A binder for this site on a cation:proton antiporter regulatory subunit from Acidimicrobiia had to cover a largely nonpolar surface bordered by acidic side chains. Aliphatic residues and a tryptophan on the target's strands offered hydrophobic packing, while the surrounding polar groups needed either a partner or continued access to water.

Target sequence: MRKVTETDLPGVGARFDLRTDAGRSVGVVVHQSGRRDLVVYDERDLDRACESVELSEDEGHTLGEILGGSPVLEHLDDAIHRLEDLVISWITIGANSSLAGMTLAESALRTRTGAGVVALVSDAGSIPIPGGTERLEPGDTAVVVGVPPAVMAATRLLTRPG

Starting design, a 70-residue helical minibinder: SEELRERWKYLEIRALKVLKKASYEDAVEILDKMKEIFRAFQRGDDEEARRLLDELEELLEEVEERIRRR

Backbone model:
Amino acid sequence: MRKVTETDLPGVGARFDLRTDAGRSVGVVVHQSGRRDLVVYDERDLDRACESVELSEDEGHTLGEILGGSPVLEHLDDAIHRLEDLVISWITIGANSSLAGMTLAESALRTRTGAGVVALVSDAGSIPIPGGTERLEPGDTAVVVGVPPAVMAATRLLTRPG
Amino acid sequence: SEELRERWKYLEIRALKVLKKASYEDAVEILDKMKEIFRAFQRGDDEEARRLLDELEELLEEVEERIRRR
């Protein structure tokens, strides 16, 4: 069972500590400036850091996306909770698409359409729940989920010239 | 066939729910199986699609059980 402890650090920010199911402890100090320190605690002395890494605000957001998964999963959870009709479409990315060669983050696909990419599939392999840094390569297949109008809009962007 | 495509639609949604909680290794295995199914449908190979759908369902049951035991 996961345990999270928050500790205020007056004049500095806040520290959040998490005990993992594997029995390790990790922490993040979030400074008022937005900077983060990522801390891994000693296995035998949970008050002792065995490693600490400084992250800029942007790096903290990037790592958060990597660790927490895609916003598309949160959006999918909401849609399932509301019992919305979901459509899944396997879309080959067009060579002339305005999105071709962009990262998922650059494409802003979910924000623009409401549909999310849950996988990128190619002959080389499959990438489940791709993060924002994964690219929309022409000829690859994007597996897209959303309500029908969202998936239709995403299909147009992924297959047609802008 | 229409029956196979309805089964595929159901298993796709089930797989997405599993992908949320699966380990990376399990998620890749599920997606690779789904890719095989998608391609079997593209070729019109219903017999192969049916076999692969059976395999996907077994894989999902195995991964779902691993998730429950955490």

All structures were computed, and every effect on binding is a judgment drawn from how a model rated the predicted interface, with nothing measured.

In the starting model, the binder's first helix laid Trp8 against target Trp90, and Glu12, Ile13 and Leu16 against target Ile88. Its second helix covered target Pro128 with Tyr24, Ala27, Val28 and Leu31, and reached the same Trp90 with Met34 and Phe38. Each mutant was built on the running best and compared with it.

Met34Leu, in the second helix, was predicted to destabilize the complex. Both side chains packed against target Trp90, so the contacts alone did not account for the loss. Methionine's flexible, unbranched chain may have fitted the indole better than branched leucine. The starting design remained the running best.

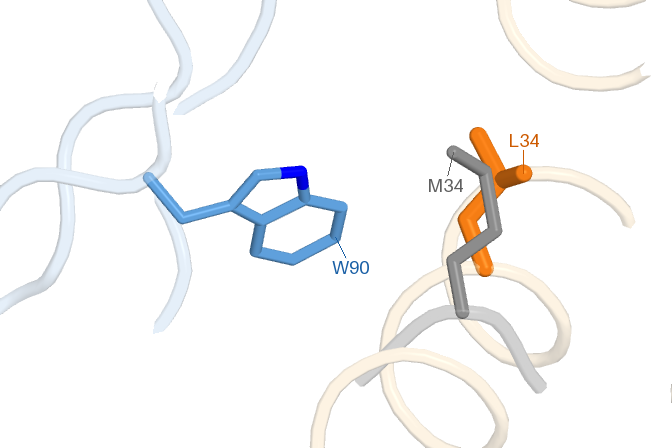
Met34Leu beside target Trp90, with the old side chain in gray, the new one in orange and target residues in blue. Each close-up shows one of several predicted models, with close polar atoms joined by dashes; a bond that most other predictions lack is treated as absent in the text.

Phe38His, one turn along that helix, was expected to give a stronger binder and became the running best. Histidine lay against target Trp90 just as phenylalanine had, leaving no new contact to explain the gain. A smaller, more polar ring could plausibly keep the aromatic packing while tolerating nearby water better.

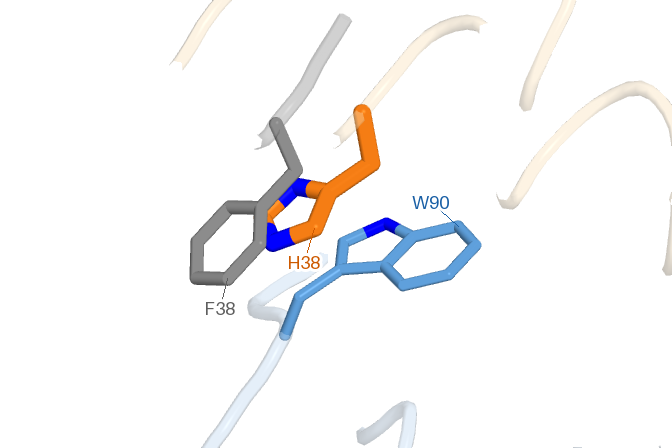
Phe38His next to target Trp90.

Together, Glu12Gln, Lys20Met, His38Tyr and Arg39Lys were predicted to leave stability about the same, and were not kept. Most interactions survived: Gln12 still hydrogen-bonded to target Trp90, Tyr38 packed on that ring, and Lys39 retained the salt bridge to target Asp123. Met20 exchanged a salt bridge with target Asp77 for packing against Leu73, Leu76 and Asp77. A neutral amide seemed able to serve at binder position 12, although offsetting effects could not be excluded.

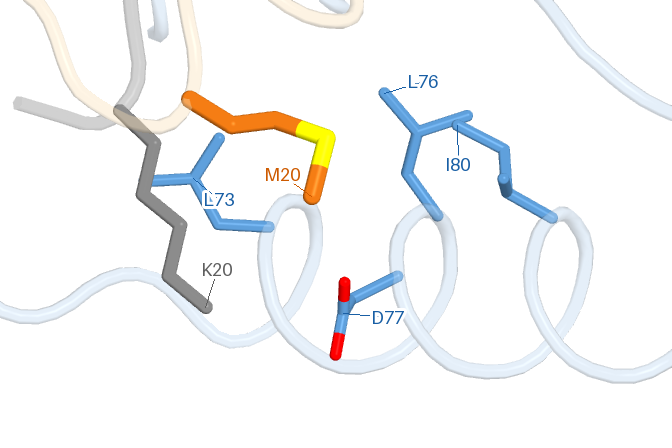
Lys20Met with target Leu73, Leu76, Asp77 and Ile80.

A mutant carrying Lys20Pro, Asp32Glu, Met34Phe and Arg39Gln was expected to be a much weaker binder and was dropped. The salt bridges from binder positions 20 and 39 disappeared, and although Phe34 touched target Trp90, binder Trp8 and Glu12 lost their hold on it. Glu32 added a hydrogen bond to the backbone of target Ser126. Proline, which lacks a backbone NH, may have distorted the first helix, or the phenyl ring may have crowded Trp90; the two could not be separated.

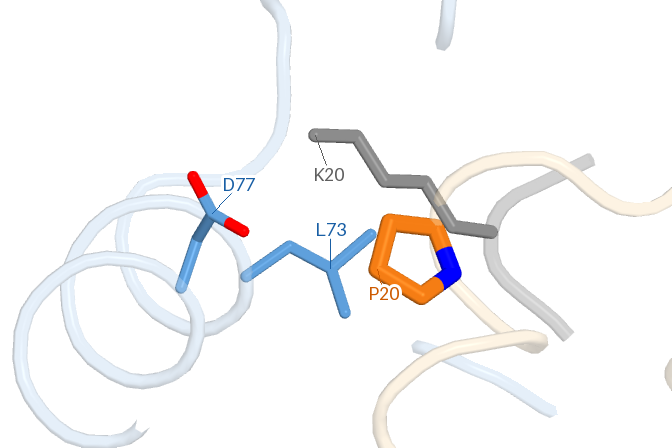
Lys20Pro with target Leu73 and Asp77.

Combining Tyr24Met, Leu31Ile, Asp32Glu and His38Tyr was predicted to destabilize the complex, so the running best stood. Binder Tyr24 had touched target Asp58, His61 and Pro128, and methionine no longer reached Asp58. Ile31 kept leucine's partners, target Ala119, Ser126 and Pro128, while Tyr38 stayed on Trp90 and Glu32 again gained a backbone hydrogen bond to Ser126. Losing the ring at 24 or placing a β-branched residue in the helix at 31 could have outweighed that bond.

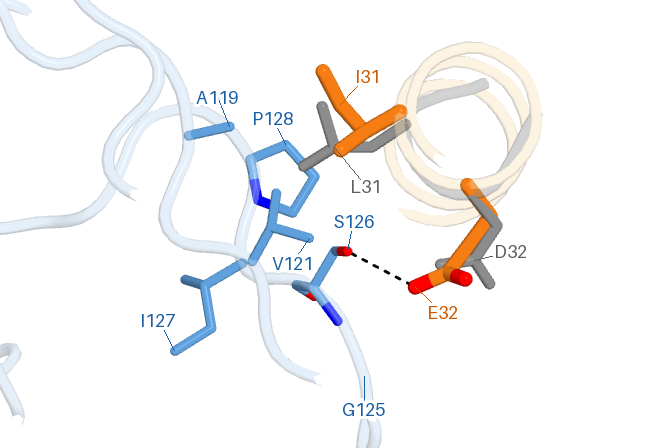
Leu31Ile and Asp32Glu near target Ala119, Ser126 and Pro128.

Ile13Trp, in the first helix, made no appreciable difference to predicted stability and was not adopted. Isoleucine had packed against target Ile88, whereas the indole also spread over Leu76, Leu86, Val87 and Val145. Meanwhile binder Lys17 left target Ile80, and Lys20 lost its salt bridge to target Asp77. The patch accepted a large ring, but these neighboring losses may have cancelled the benefit.

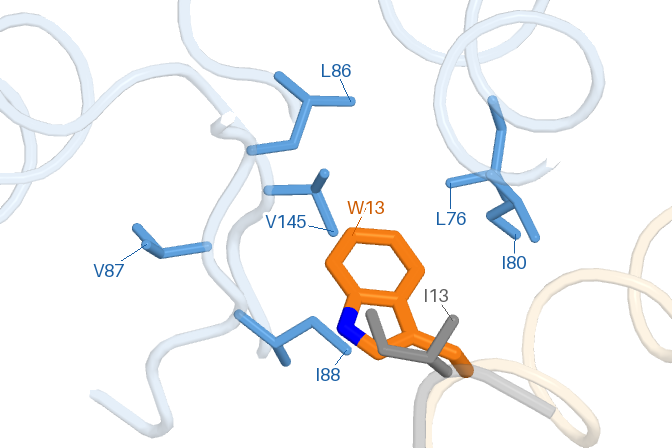
Ile13Trp among target Leu76, Leu86, Val87, Ile88 and Val145.

With Lys35Trp in the second helix, binding was expected to be about as strong as before, and lysine stayed. It had packed against target Val121 and hydrogen-bonded to the backbone of Ser122. Tryptophan touched target Trp90, Val121, Ser122 and Thr141 and bonded to Asp123 instead. The broader footprint brought no evident advantage.

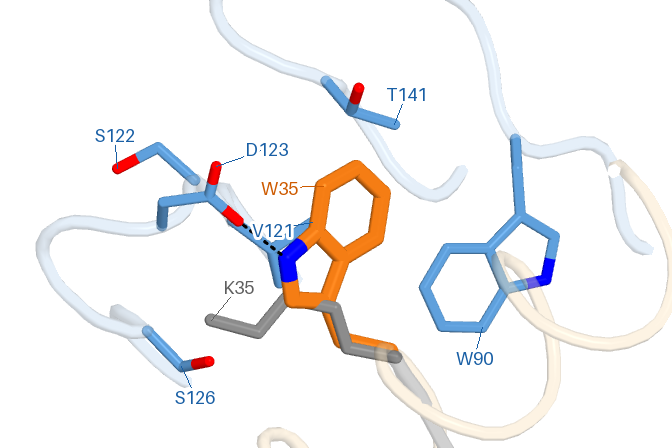
Lys35Trp with target Trp90, Val121, Ser122, Asp123 and Thr141.

Lys20Tyr, Tyr24His, Met34Trp and His38Phe were jointly predicted to destabilize the complex severely, and were discarded. Tyr20 hydrogen-bonded to target Asp77, Trp34 reached Ile88 as well as Trp90, and Phe38 remained on Trp90, but His24 retained only Pro128. The binder shifted, detaching its Trp8 and Glu12 from target Trp90 and its Asp32 from target Ser126. Trp8 and Glu12 had also let go in the mutant containing Phe34, which suggested that a ring at 34 interfered with their approach.

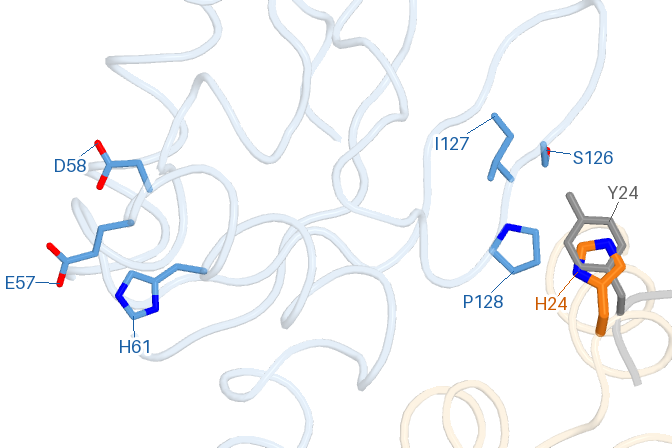
Tyr24His near target Asp58, His61 and Pro128.

Lys20Met alone was predicted to be roughly neutral for the complex and was not retained. Once again, the salt bridge to target Asp77 gave way to packing against Leu73, Leu76 and Asp77. Either the interactions were of similar value or neither contributed much.

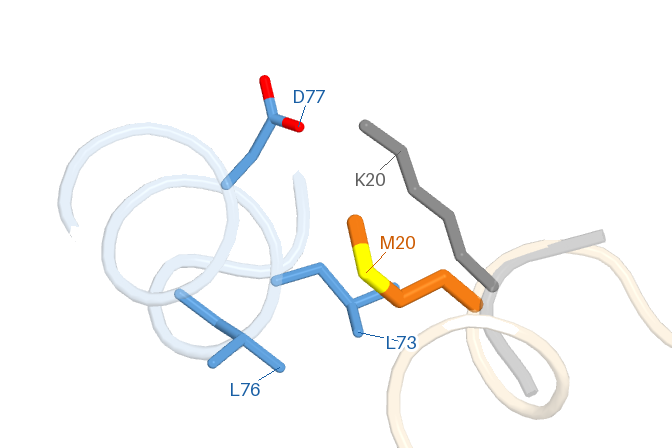
Lys20Met beside target Leu73, Leu76 and Asp77.

A far weaker binder was expected from Glu12Asp, Ile13Val, Tyr24Arg and His38Tyr, which left the running best in place. Asp12, a methylene shorter than glutamate, no longer hydrogen-bonded to target Trp90, and Val13 only grazed target Ile80 and Ile88. Arg24 kept target Pro128 but lost His61 and Asp58, despite a charge complementary to the latter. Tyr38 gained a hydrogen bond to the Trp90 backbone, apparently too little to offset losses on both helices.

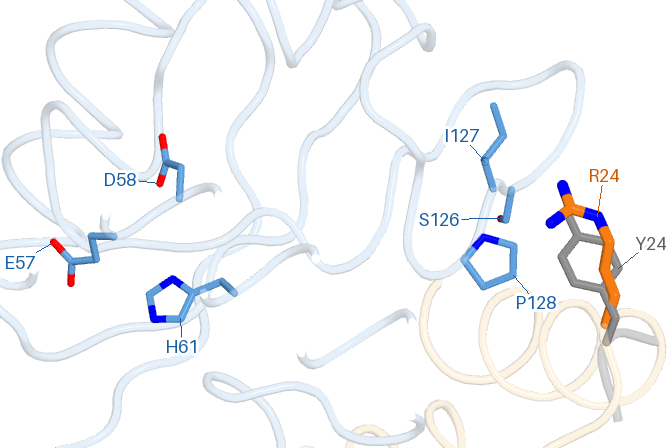
Tyr24Arg near target Glu57, Asp58, His61 and Pro128.

Tyr24Ala was predicted to destabilize the complex and was set aside. Alanine made no lasting contact where tyrosine had spanned target Asp58, His61 and Pro128, and the binder moved on the target. This single substitution implied that the phenol helped seat the second helix, consistent with the earlier mutants that replaced it.

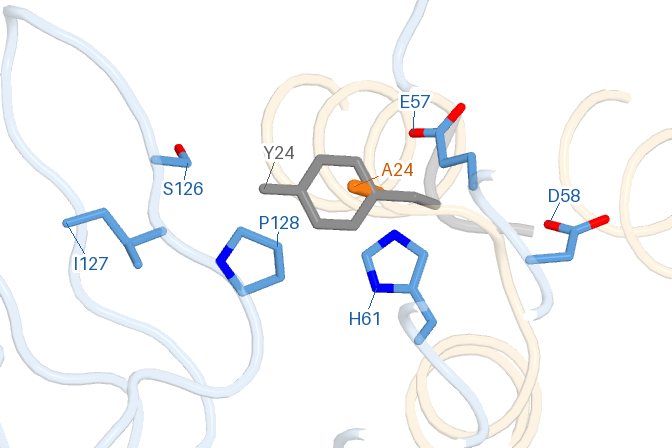
Tyr24Ala with target Asp58, His61 and Pro128.

The mutant with Ile13Phe, Leu19Met, Lys20Met and Lys35Trp was predicted to stabilize the complex, and it became the running best. Phe13 extended from target Ile88 to Leu86 and Val87. Met19 reached target Pro128, whereas leucine had merely brushed Leu73. Met20 traded its predecessor's salt bridge for target Leu73 and Leu76, Trp35 covered target Trp90, Val121 and Thr141, and binder Leu31 picked up target Val121 and Ile127. Wider nonpolar packing was a likely cause. Since Lys20Met and Lys35Trp had each been neutral alone, the gain probably involved Phe13, Met19 or cooperation within the set.

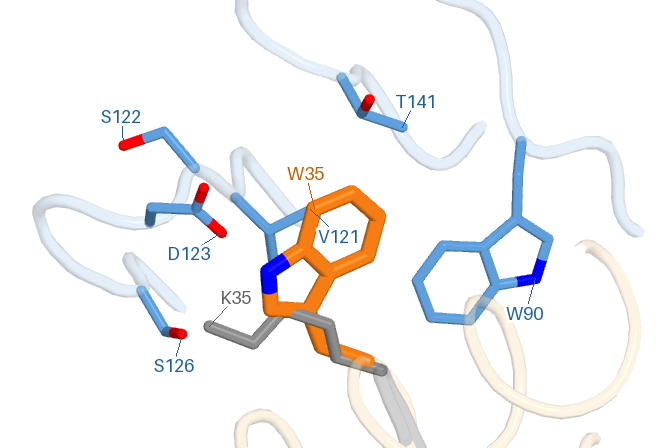
Lys35Trp with target Trp90, Val121 and Thr141.

On this new background, Trp35Ala was expected to bind about equally well, and tryptophan was retained. Alanine made only glancing contact with target Trp90 and Val121 and none with Thr141. As the earlier exchange with lysine had hinted, the large ring seemed dispensable.

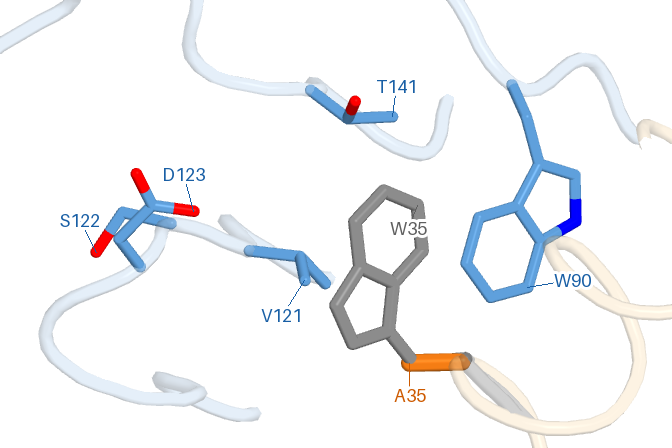
Trp35Ala near target Trp90, Val121 and Thr141.

Met20Ala left the predicted stability essentially unchanged, and methionine stayed. Alanine still touched target Leu73 but gave up Leu76, which binder Phe13 now contacted. That compensation may have helped, though the similar results with lysine, methionine and alanine suggested an undemanding position.

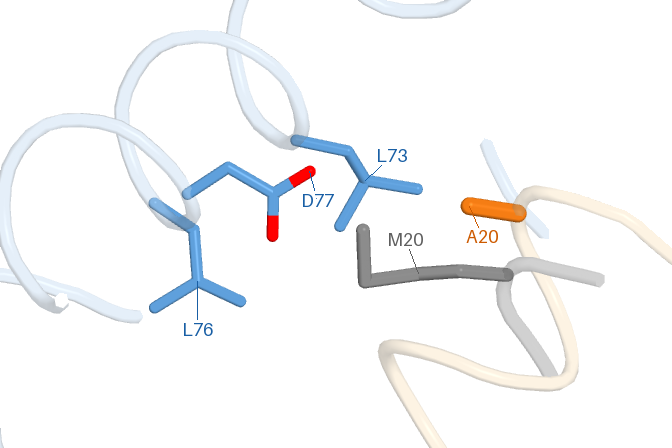
Met20Ala with target Leu73, Leu76 and Asp77.

Introducing Glu12Leu, Tyr24Asn, Leu31Tyr and Trp35Tyr was predicted to destabilize the complex greatly, and none was carried forward. Leu12 could not hydrogen-bond to target Trp90, Asn24 scarcely reached Pro128, and Tyr35 kept only Trp90. Tyr31 left target Ile127 and Pro128, reaching Val143 and hydrogen-bonding to Trp90. The binder settled differently, with its Trp8 off Trp90 and its Phe13 displaced from target Val87 and Ile88 toward Ile80. Several anchors had been disturbed at once, so no one substitution could be blamed.

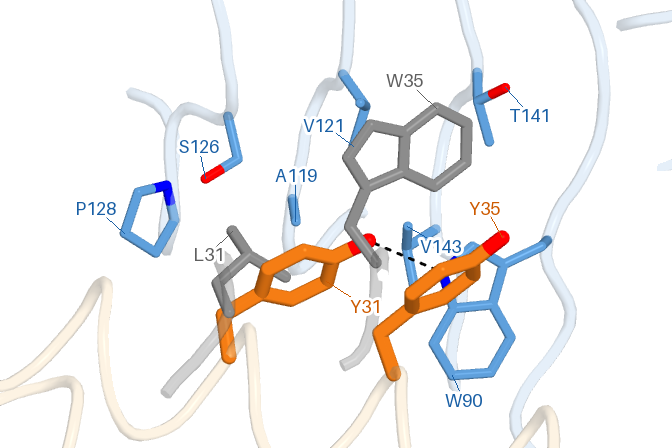
Leu31Tyr and Trp35Tyr among target Trp90, Ala119, Val121, Pro128 and Val143.

Phe13Tyr, Lys17Asn, His38Tyr and Arg39Ala yielded a mutant expected to be a much weaker binder, and the running best held. Tyr13 kept target Ile88, touched Ile80 and hydrogen-bonded to the backbone of Leu86, but no longer packed against Leu86 or Val87. Asn17, like lysine, barely reached the target, Tyr38 stayed on Trp90, and neither residue at 39 made a persistent contact. The hydroxyl may have pulled ring 13 out of its nonpolar seat, but the contacts only partly explained so large a loss.

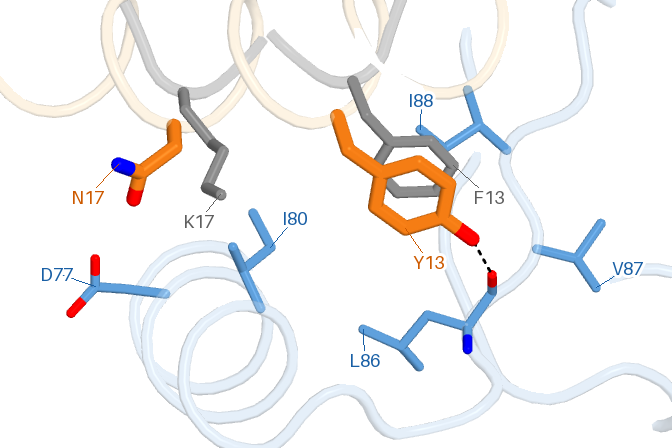
Phe13Tyr and Lys17Asn near target Asp77, Ile80, Leu86, Val87 and Ile88.

The best design overall carried Ile13Phe, Leu19Met, Lys20Met, Lys35Trp and Phe38His. It was expected to be a much stronger binder than the starting design, and its interface was predicted with confidence.

Final design: SEELRERWKYLEFRALKVMMKASYEDAVEILDKMWEIHRAFQRGDDEEARRLLDELEELLEEVEERIRRR

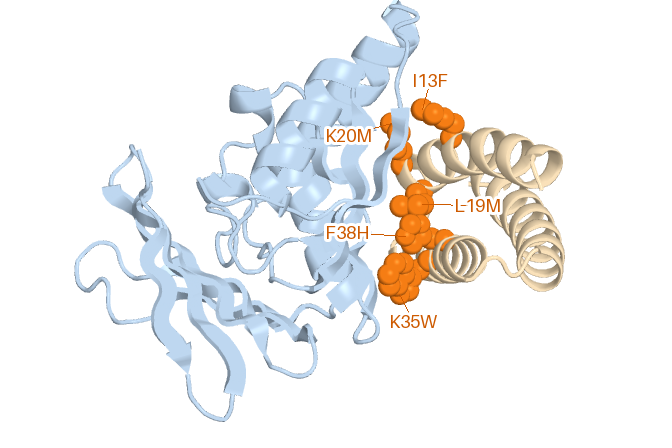
The final complex, with the target in pale blue, the binder in pale orange and side chains that differ from the start as orange spheres.

The predictions favored a binder that held target Trp90, Ile88 and Pro128 together. Around Trp90, they preferred histidine to phenylalanine at binder position 38 and methionine to leucine at 34, alongside Trp8 and a side chain at 12 able to reach and hydrogen-bond, namely glutamate or perhaps glutamine. Every mutant that lost this bond was predicted to be far weaker, though all carried several substitutions. The Ile88 patch was best served by Phe13 with Leu16, and the Pro128 region by Tyr24, flanked by Met19, Ala27, Val28 and Leu31. Of those, only Tyr24 was supported by a single substitution.

Binder positions 20 and 35 tolerated both long and short side chains, and neither the salt bridge at 20 nor extra bulk at 35 appeared necessary. The predictions argued against removing Tyr24 or putting leucine at 34. With less certainty, since these occurred only in combinations, they also disfavored rings at 34, proline at 20, aspartate or leucine at 12, valine or tyrosine at 13, and isoleucine or tyrosine at 31.